The binder, a nanobody, covered a helical stretch near the C-terminus of a KilA-N domain-containing protein from Enterobacterales, along with a loop near its N-terminus. None of these binders was made or assayed, so structures and binding effects alike are predictions.

Target sequence: MSTALIILNGVKISTDKQGRYRLNDLHKASGGEAKHQPSLWSTNQQTQALVDLLKKETLGNPIVSIEGRKGGTYACKELVYAYAMWISPEFHLHVIRTFDAVIMSEYKAKQD

Starting binder, numbered sequentially rather than by an antibody scheme: EVQLVESGGGLVQAGGSLRLSCVASGIDLRLSVLAWYRQPPGNERDWVATIVRGSPFYADSVKGRFTVSRDNAKNTLYLQMNSLEPEDTATYYCWDQLDDIWGQGTLVTVSS

Structure prediction before any mutation:
Amino acid sequence: MSTALIILNGVKISTDKQGRYRLNDLHKASGGEAKHQPSLWSTNQQTQALVDLLKKETLGNPIVSIEGRKGGTYACKELVYAYAMWISPEFHLHVIRTFDAVIMSEYKAKQD
Amino acid sequence: EVQLVESGGGLVQAGGSLRLSCVASGIDLRLSVLAWYRQPPGNERDWVATIVRGSPFYADSVKGRFTVSRDNAKNTLYLQMNSLEPEDTATYYCWDQLDDIWGQGTLVTVSS
Repeated sequence: MSTALIILNGVKISTDKQGRYRLNDLHKASGGEAKHQPSLWSTNQQTQALVDLLKKETLGNPIVSIEGRKGGTYACKELVYAYAMWISPEFHLHVIRTFDAVIMSEYKAKQD
Repeated sequence: EVQLVESGGGLVQAGGSLRLSCVASGIDLRLSVLAWYRQPPGNERDWVATIVRGSPFYADSVKGRFTVSRDNAKNTLYLQMNSLEPEDTATYYCWDQLDDIWGQGTLVTVSS
């Protein structure tokens, strides 16, 4: 099971076994401001509408909240991008470019 | 083998400028996620700037004063530091995120 290493602004972005990304790590990477807490974003109406659309495309849940030491909000790539844009356009671009670079690196390694 | 070698550090008066270089071998800079970090004396290593797919990203503390760039022909990453302040005093490190390889660092001292 290959899990790509994503590091943003010095913060490792944890994944769960389904490949969803821990938004709390992205929050830390963005500066950790209270107004950008994942719970504030995840409960807004527009975010919930996007979650509902993603659920129609798959049978799995695109976002989950987990309690405990490694707890937090884990989200699929599409929701990661939406969360990043909610924080700022600059952070959004950074996230997109970093994810693309990592994915392309993994693709090239498998081609060889 | 991936290797990163920083250079260009030194003593500079407040308000001055320095350009740091990070010469890379064993990687293609166009496909990499490269970053500058700094470690002030007695402190943690702090993120300074990242370049990915030609797009630069900066910590708030250096925006407008520092510029990251690269020269693909020389396989070299640059950090242009302007309007330096004593708080910029640190050992500066170059980092290749995809391979998790650090350079050995170059010391920058900014005197008042």

At the start, the binder's CDR2 lay along the target helix. T50 and F57 packed against the target's H94, with F57 also reaching L93. V52, R53 and S55 gathered around the target's R97, and R53 formed a salt bridge with D100. In CDR3, W95 and Q97 rested on the target's I7, and L98 on V102 and S105. From the framework, W47 met the target's N9 and K63 paired with E90.

Below, mutations are always in the binder, and the residues they contact are the target's. Each candidate was built on the best design so far, its parent, and compared with it.

What the G54E/P56I variant did to predicted binding, relative to the start, was improve it greatly. Neither CDR2 position had made steady contact before, and afterwards E54 only grazed R97. Nearby, S55 gained packing on H94 and F57 on N9, while R53 sat close to the like-charged R97 and K63 lost its salt bridge. Replacing a flexible glycine and a rigid proline may have reseated the loop, though their contributions could not be separated. This candidate became the parent.

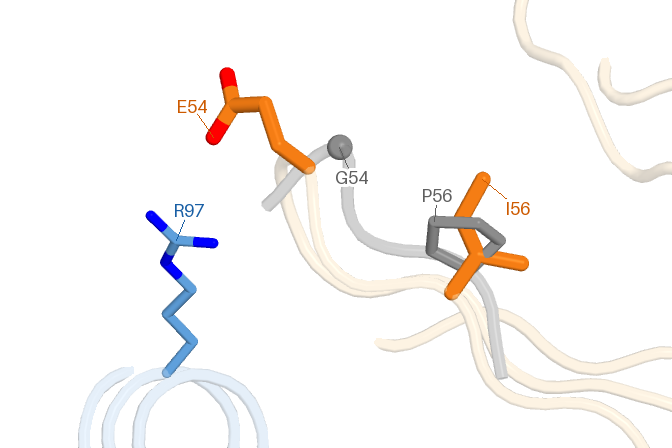
G54E/P56I near the target's R97, with the old binder laid onto the new pose, old side chains in gray, new ones in orange and target residues in blue. These views use one predicted model apiece and draw its polar contacts as dashes; the text counts only contacts that most of the models share.

If the binder took on L31E, its engagement with the target was predicted to be impaired. This CDR1 leucine had only brushed A101, whereas the glutamate formed a salt bridge with K108, and the binder's Y37 gained contact with G10. However, CDR2 lost the packing of R53 on R97, S55 on H94 and F57 on N9. A peripheral ion pair apparently did not make up for that.

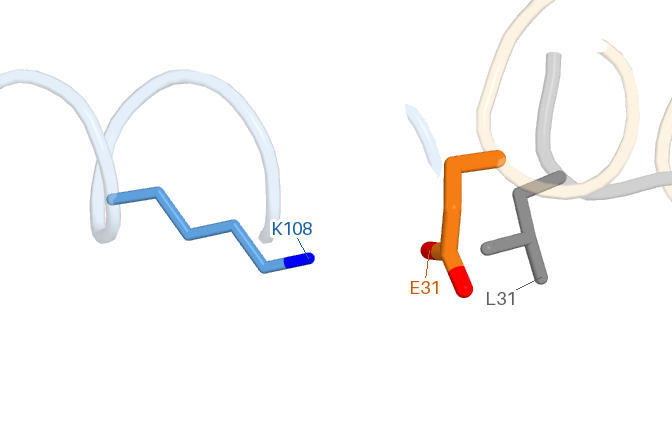
L31E with the target's K108.

In this model, L31K/E54T appeared to leave the binder worse at binding the target. K31 put a positive charge beside K108, and T54 skimmed R97 much as the glutamate had. The binder's T50 and S55 both stopped packing on H94. Charge repulsion was a plausible cause, but so was the change in CDR2.

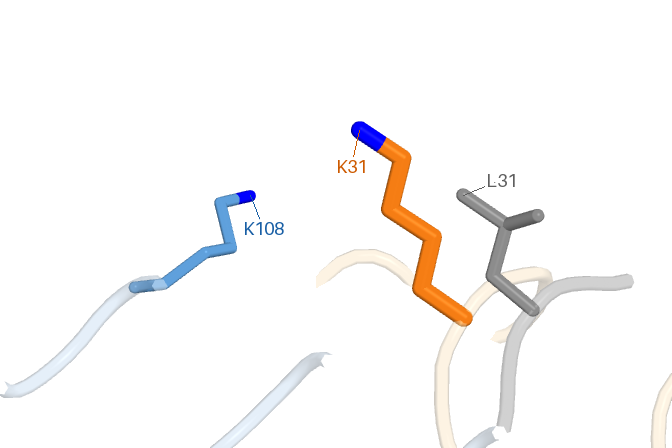
L31K with the target's K108.

Adding S55N/F57Y to the binder was expected to make binding far weaker. In the parent, S55 packed on H94 and hydrogen-bonded to R97, while F57 lay against N9, E90, F91 and H94. The candidate could not be placed reliably on the target, so its contacts were unknown. Both mutations added polar bulk around H94, where there may have been little room for it.

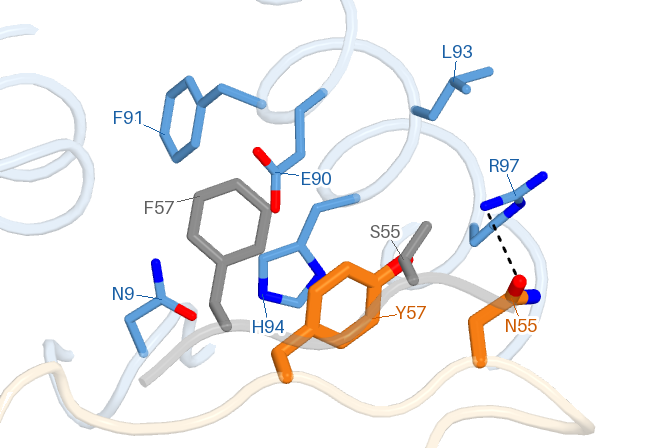
S55N/F57Y with the target's N9, E90, F91, L93, H94 and R97.

The R53I variant reduced predicted binding sharply. Despite their shared charge, R53 had packed against R97, as the flat ends of two arginines can. The shorter, branched isoleucine hardly reached it, and the rest of CDR2 loosened, with S55 leaving H94 and F57 leaving N9 and F91. Reach at this position seemed to matter more than relief of charge repulsion.

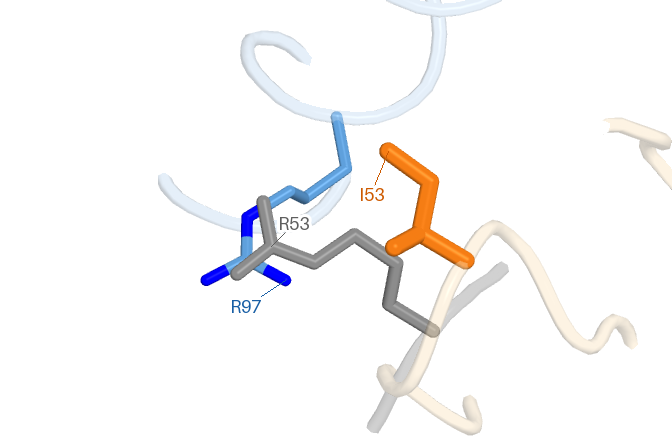
R53I with the target's R97.

With L98R, the binder's engagement was predicted to be severely impaired. The CDR3 leucine had covered A101, V102 and S105, a small, largely nonpolar patch on the helix. No dependable pose emerged with arginine, whose long, charged side chain probably suited that surface poorly.

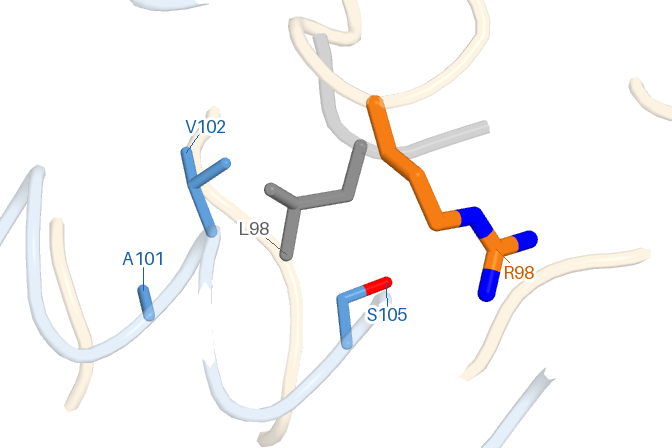
L98R with the target's A101, V102 and S105.

L31N/F57Y appeared in the model to leave the binder much worse at binding. N31 lost the leucine's light touch on A101. Y57 kept E90 and H94 and added a hydrogen bond to the H94 backbone, but gave up N9 and F91, while T50 and S55 came off H94. Both candidates containing tyrosine here had fared badly, which cast suspicion on its hydroxyl, although it was never tried alone.

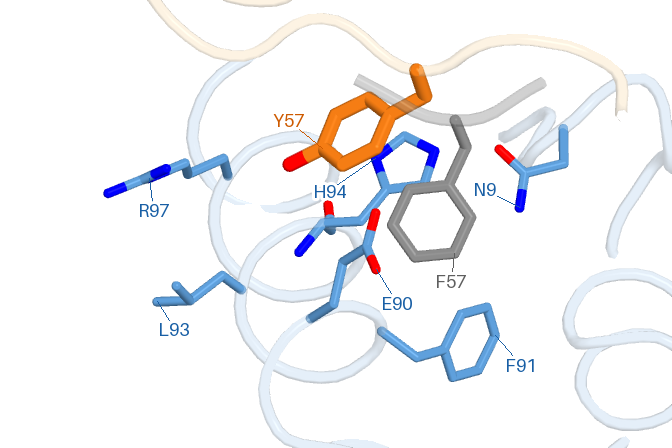
F57Y with the target's N9, E90, F91, L93, H94 and R97.

Adding R53K/F57L was expected to weaken binding. K53 still packed on R97, without the close approach of like charges, and L57 retained N9, E90 and H94 but not F91. These modest differences did not clearly explain the decline or show which mutation caused it.

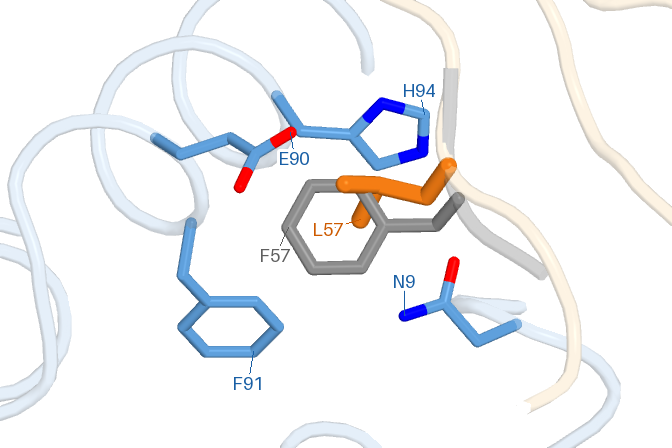
F57L with the target's N9, E90, F91 and H94.

What E54S/L98S did to computed binding was reduce it greatly. S54 no longer touched R97. S98 kept A101 and made a backbone hydrogen bond to S105, and the binder's D99 also bonded to S105, but V102 was left uncovered. In CDR2, T50 and S55 lost H94, and S55 lost its bond to R97. The new polar contacts seemed a poor trade for leucine's packing, though E54S may have shared the blame.

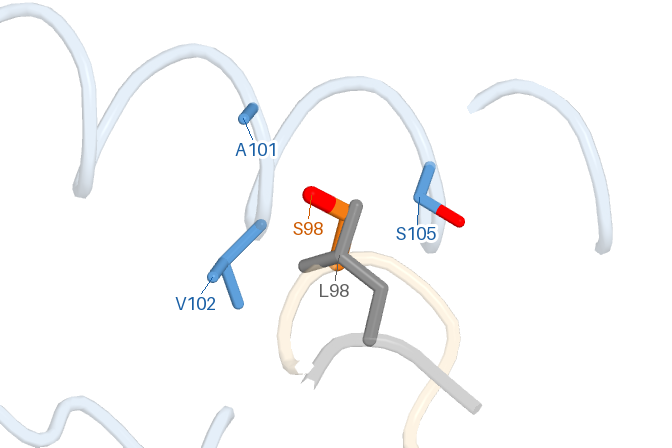
L98S with the target's A101, V102 and S105.

If the binder took on L29V/V33I, its engagement was predicted to be enhanced. Both positions lay in CDR1, and position 29 made no steady contact before or after. V33 had only just reached A101, whereas isoleucine, one carbon larger, packed on both T98 and A101. Filling that gap was the likelier explanation, but an indirect effect of L29V remained possible. The pair was carried forward into the new parent.

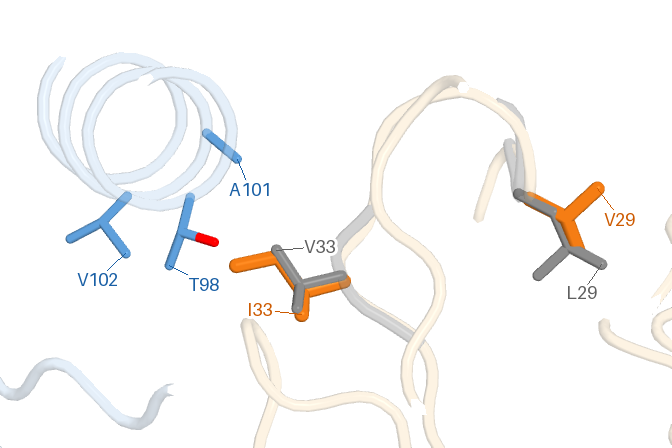
L29V/V33I with the target's T98, A101 and V102.

In this model, F57M appeared to leave the binder better at binding the target. Methionine kept the ring's contacts with N9 and H94 and dropped those with E90 and F91, and the binder's Q97 lost a hydrogen bond to the I7 backbone. The contacts alone therefore did not account for the gain. A flexible, unbranched side chain may simply have fitted more easily between the target's loop and helix. The parent carried M57 from then on.

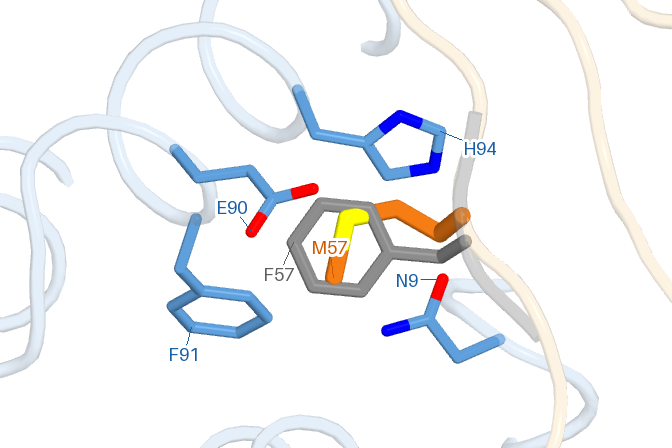
F57M with the target's N9, E90, F91 and H94.

Adding V52I/L98I was expected to make binding weaker. In CDR2, V52 had packed on R97 and T98, but I52 held only R97. I98 met the same residues as leucine: A101, V102 and S105. The lost T98 contact pointed toward position 52, although the altered branching at 98 could also have mattered.

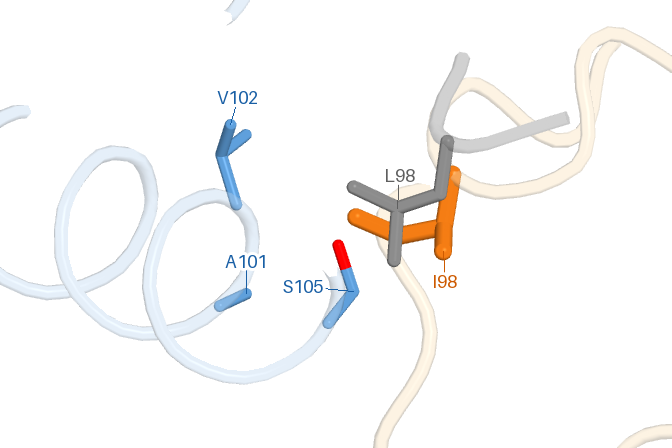
L98I with the target's A101, V102 and S105.

The M57I variant lowered predicted binding. Isoleucine still packed on N9 and H94, but the binder's T50 lost its hold on H94. Branching close to the backbone may have disturbed this neighbor, suggesting that shape mattered here as well as hydrophobicity.

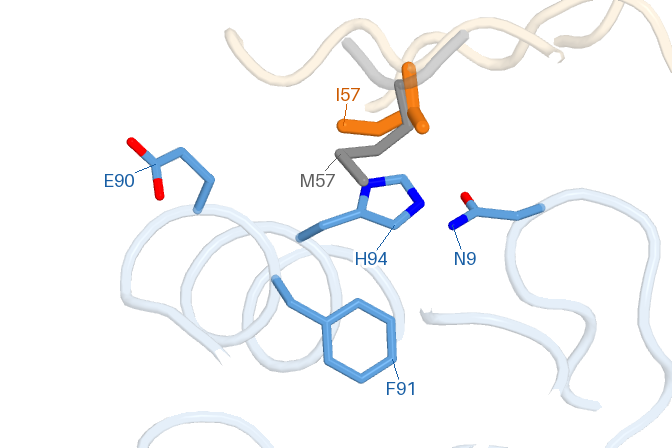
M57I with the target's N9, E90, F91 and H94.

With L31E/D99N, engagement with the target was predicted to be preserved. This time E31 only grazed A101 and K108, with no salt bridge, and CDR3 position 99 made no steady contact as either residue. Unlike the earlier L31E candidate, this one kept its CDR2 packing, perhaps because of the different parent or the second mutation. The parent was retained.

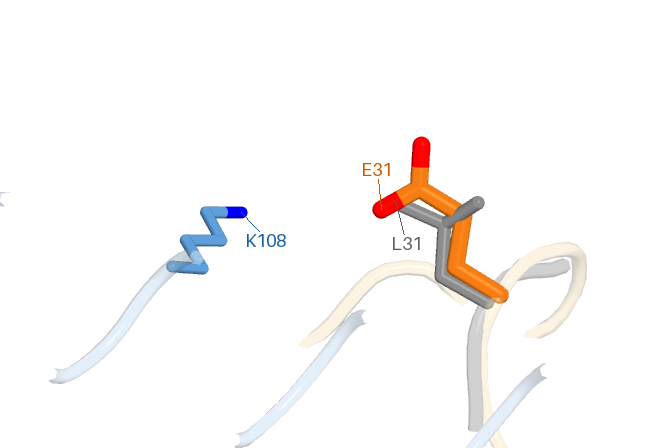
L31E with the target's K108.

In the model, R53Y/I56T left the binder no better or worse at binding. Tyrosine kept the packing on R97 without the like charge, extended it to D100 and A101, and hydrogen-bonded to D100. T56 brushed E90, where isoleucine had made no steady contact. A large, flat side chain thus seemed able to stand in for arginine, but the extra contacts brought no net gain and the pair was not adopted.

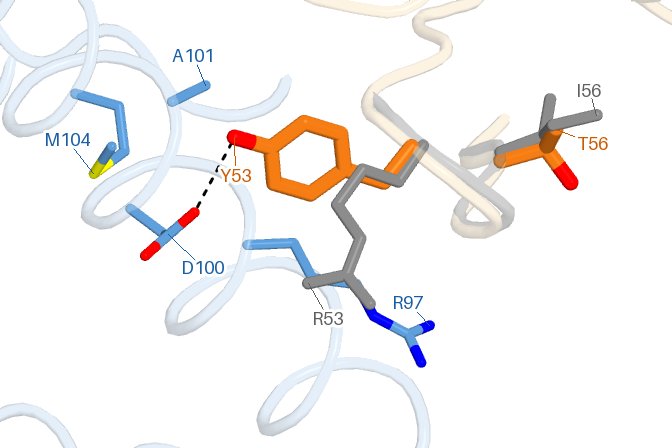
R53Y/I56T with the target's R97, D100, A101 and M104.

Adding E54R/S55A was expected to make binding much weaker. In this parent, S55 both packed on H94 and hydrogen-bonded to it. Alanine, lacking the hydroxyl, only skimmed L93, H94 and R97. R54 touched R97 as lightly as glutamate had, and the charge of R53 no longer lay close to R97. The lost hydrogen bond and the added positive charge near R97 were both plausible causes.

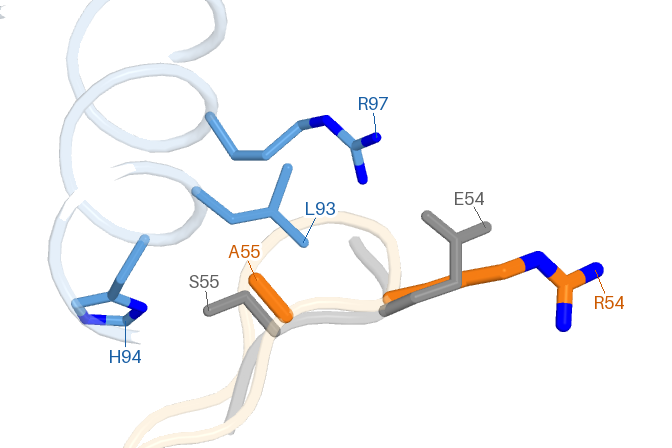
E54R/S55A with the target's L93, H94 and R97.

The best design overall carried L29V/V33I/G54E/P56I/F57M. It was predicted to bind far better than the start, with moderate confidence in the modelled interface.

Final binder: EVQLVESGGGLVQAGGSLRLSCVASGIDVRLSILAWYRQPPGNERDWVATIVRESIMYADSVKGRFTVSRDNAKNTLYLQMNSLEPEDTATYYCWDQLDDIWGQGTLVTVSS

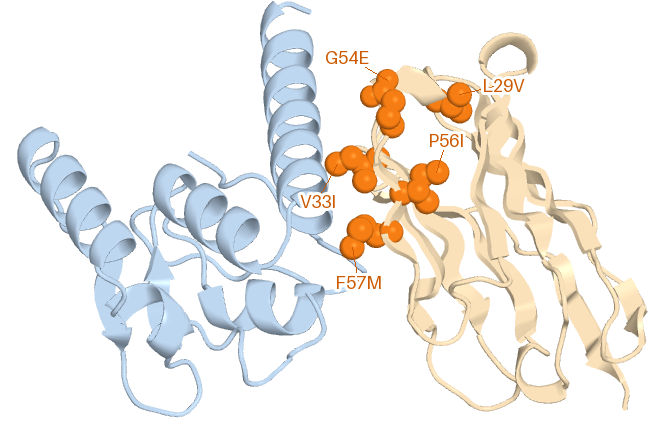
The final complex, with the target in pale blue, the binder in pale orange and side chains that differ from the start as orange spheres.

The predictions favored a binder whose CDR2 sat closely on the target's H94 and R97. Around H94, that meant small hydroxyl-bearing residues at binder positions 50 and 55 and a flexible methionine at 57 that also reached N9. Against R97, it meant valine at 52 and a large side chain with a flat end at 53, arginine or possibly tyrosine. E54 and I56 were favored as a pair despite making little direct contact. Further along the helix, the target's T98, A101, V102 and S105 suited aliphatic side chains, with isoleucine at 33 (introduced alongside V29) and leucine at 98. The binder's W47, W95 and Q97 covered the target loop at I7, N9 and G10, but were never varied.

The predictions disfavored isoleucine at 53 or 57 and arginine at 98. Candidates with serine at 98, tyrosine at 57 or a replacement for E54 or S55 also fared worse, though always with a second mutation present. Charge at 31, near the target's K108, offered no predicted gain, and new hydrogen bonds or salt bridges did not pay when packing on H94 was lost.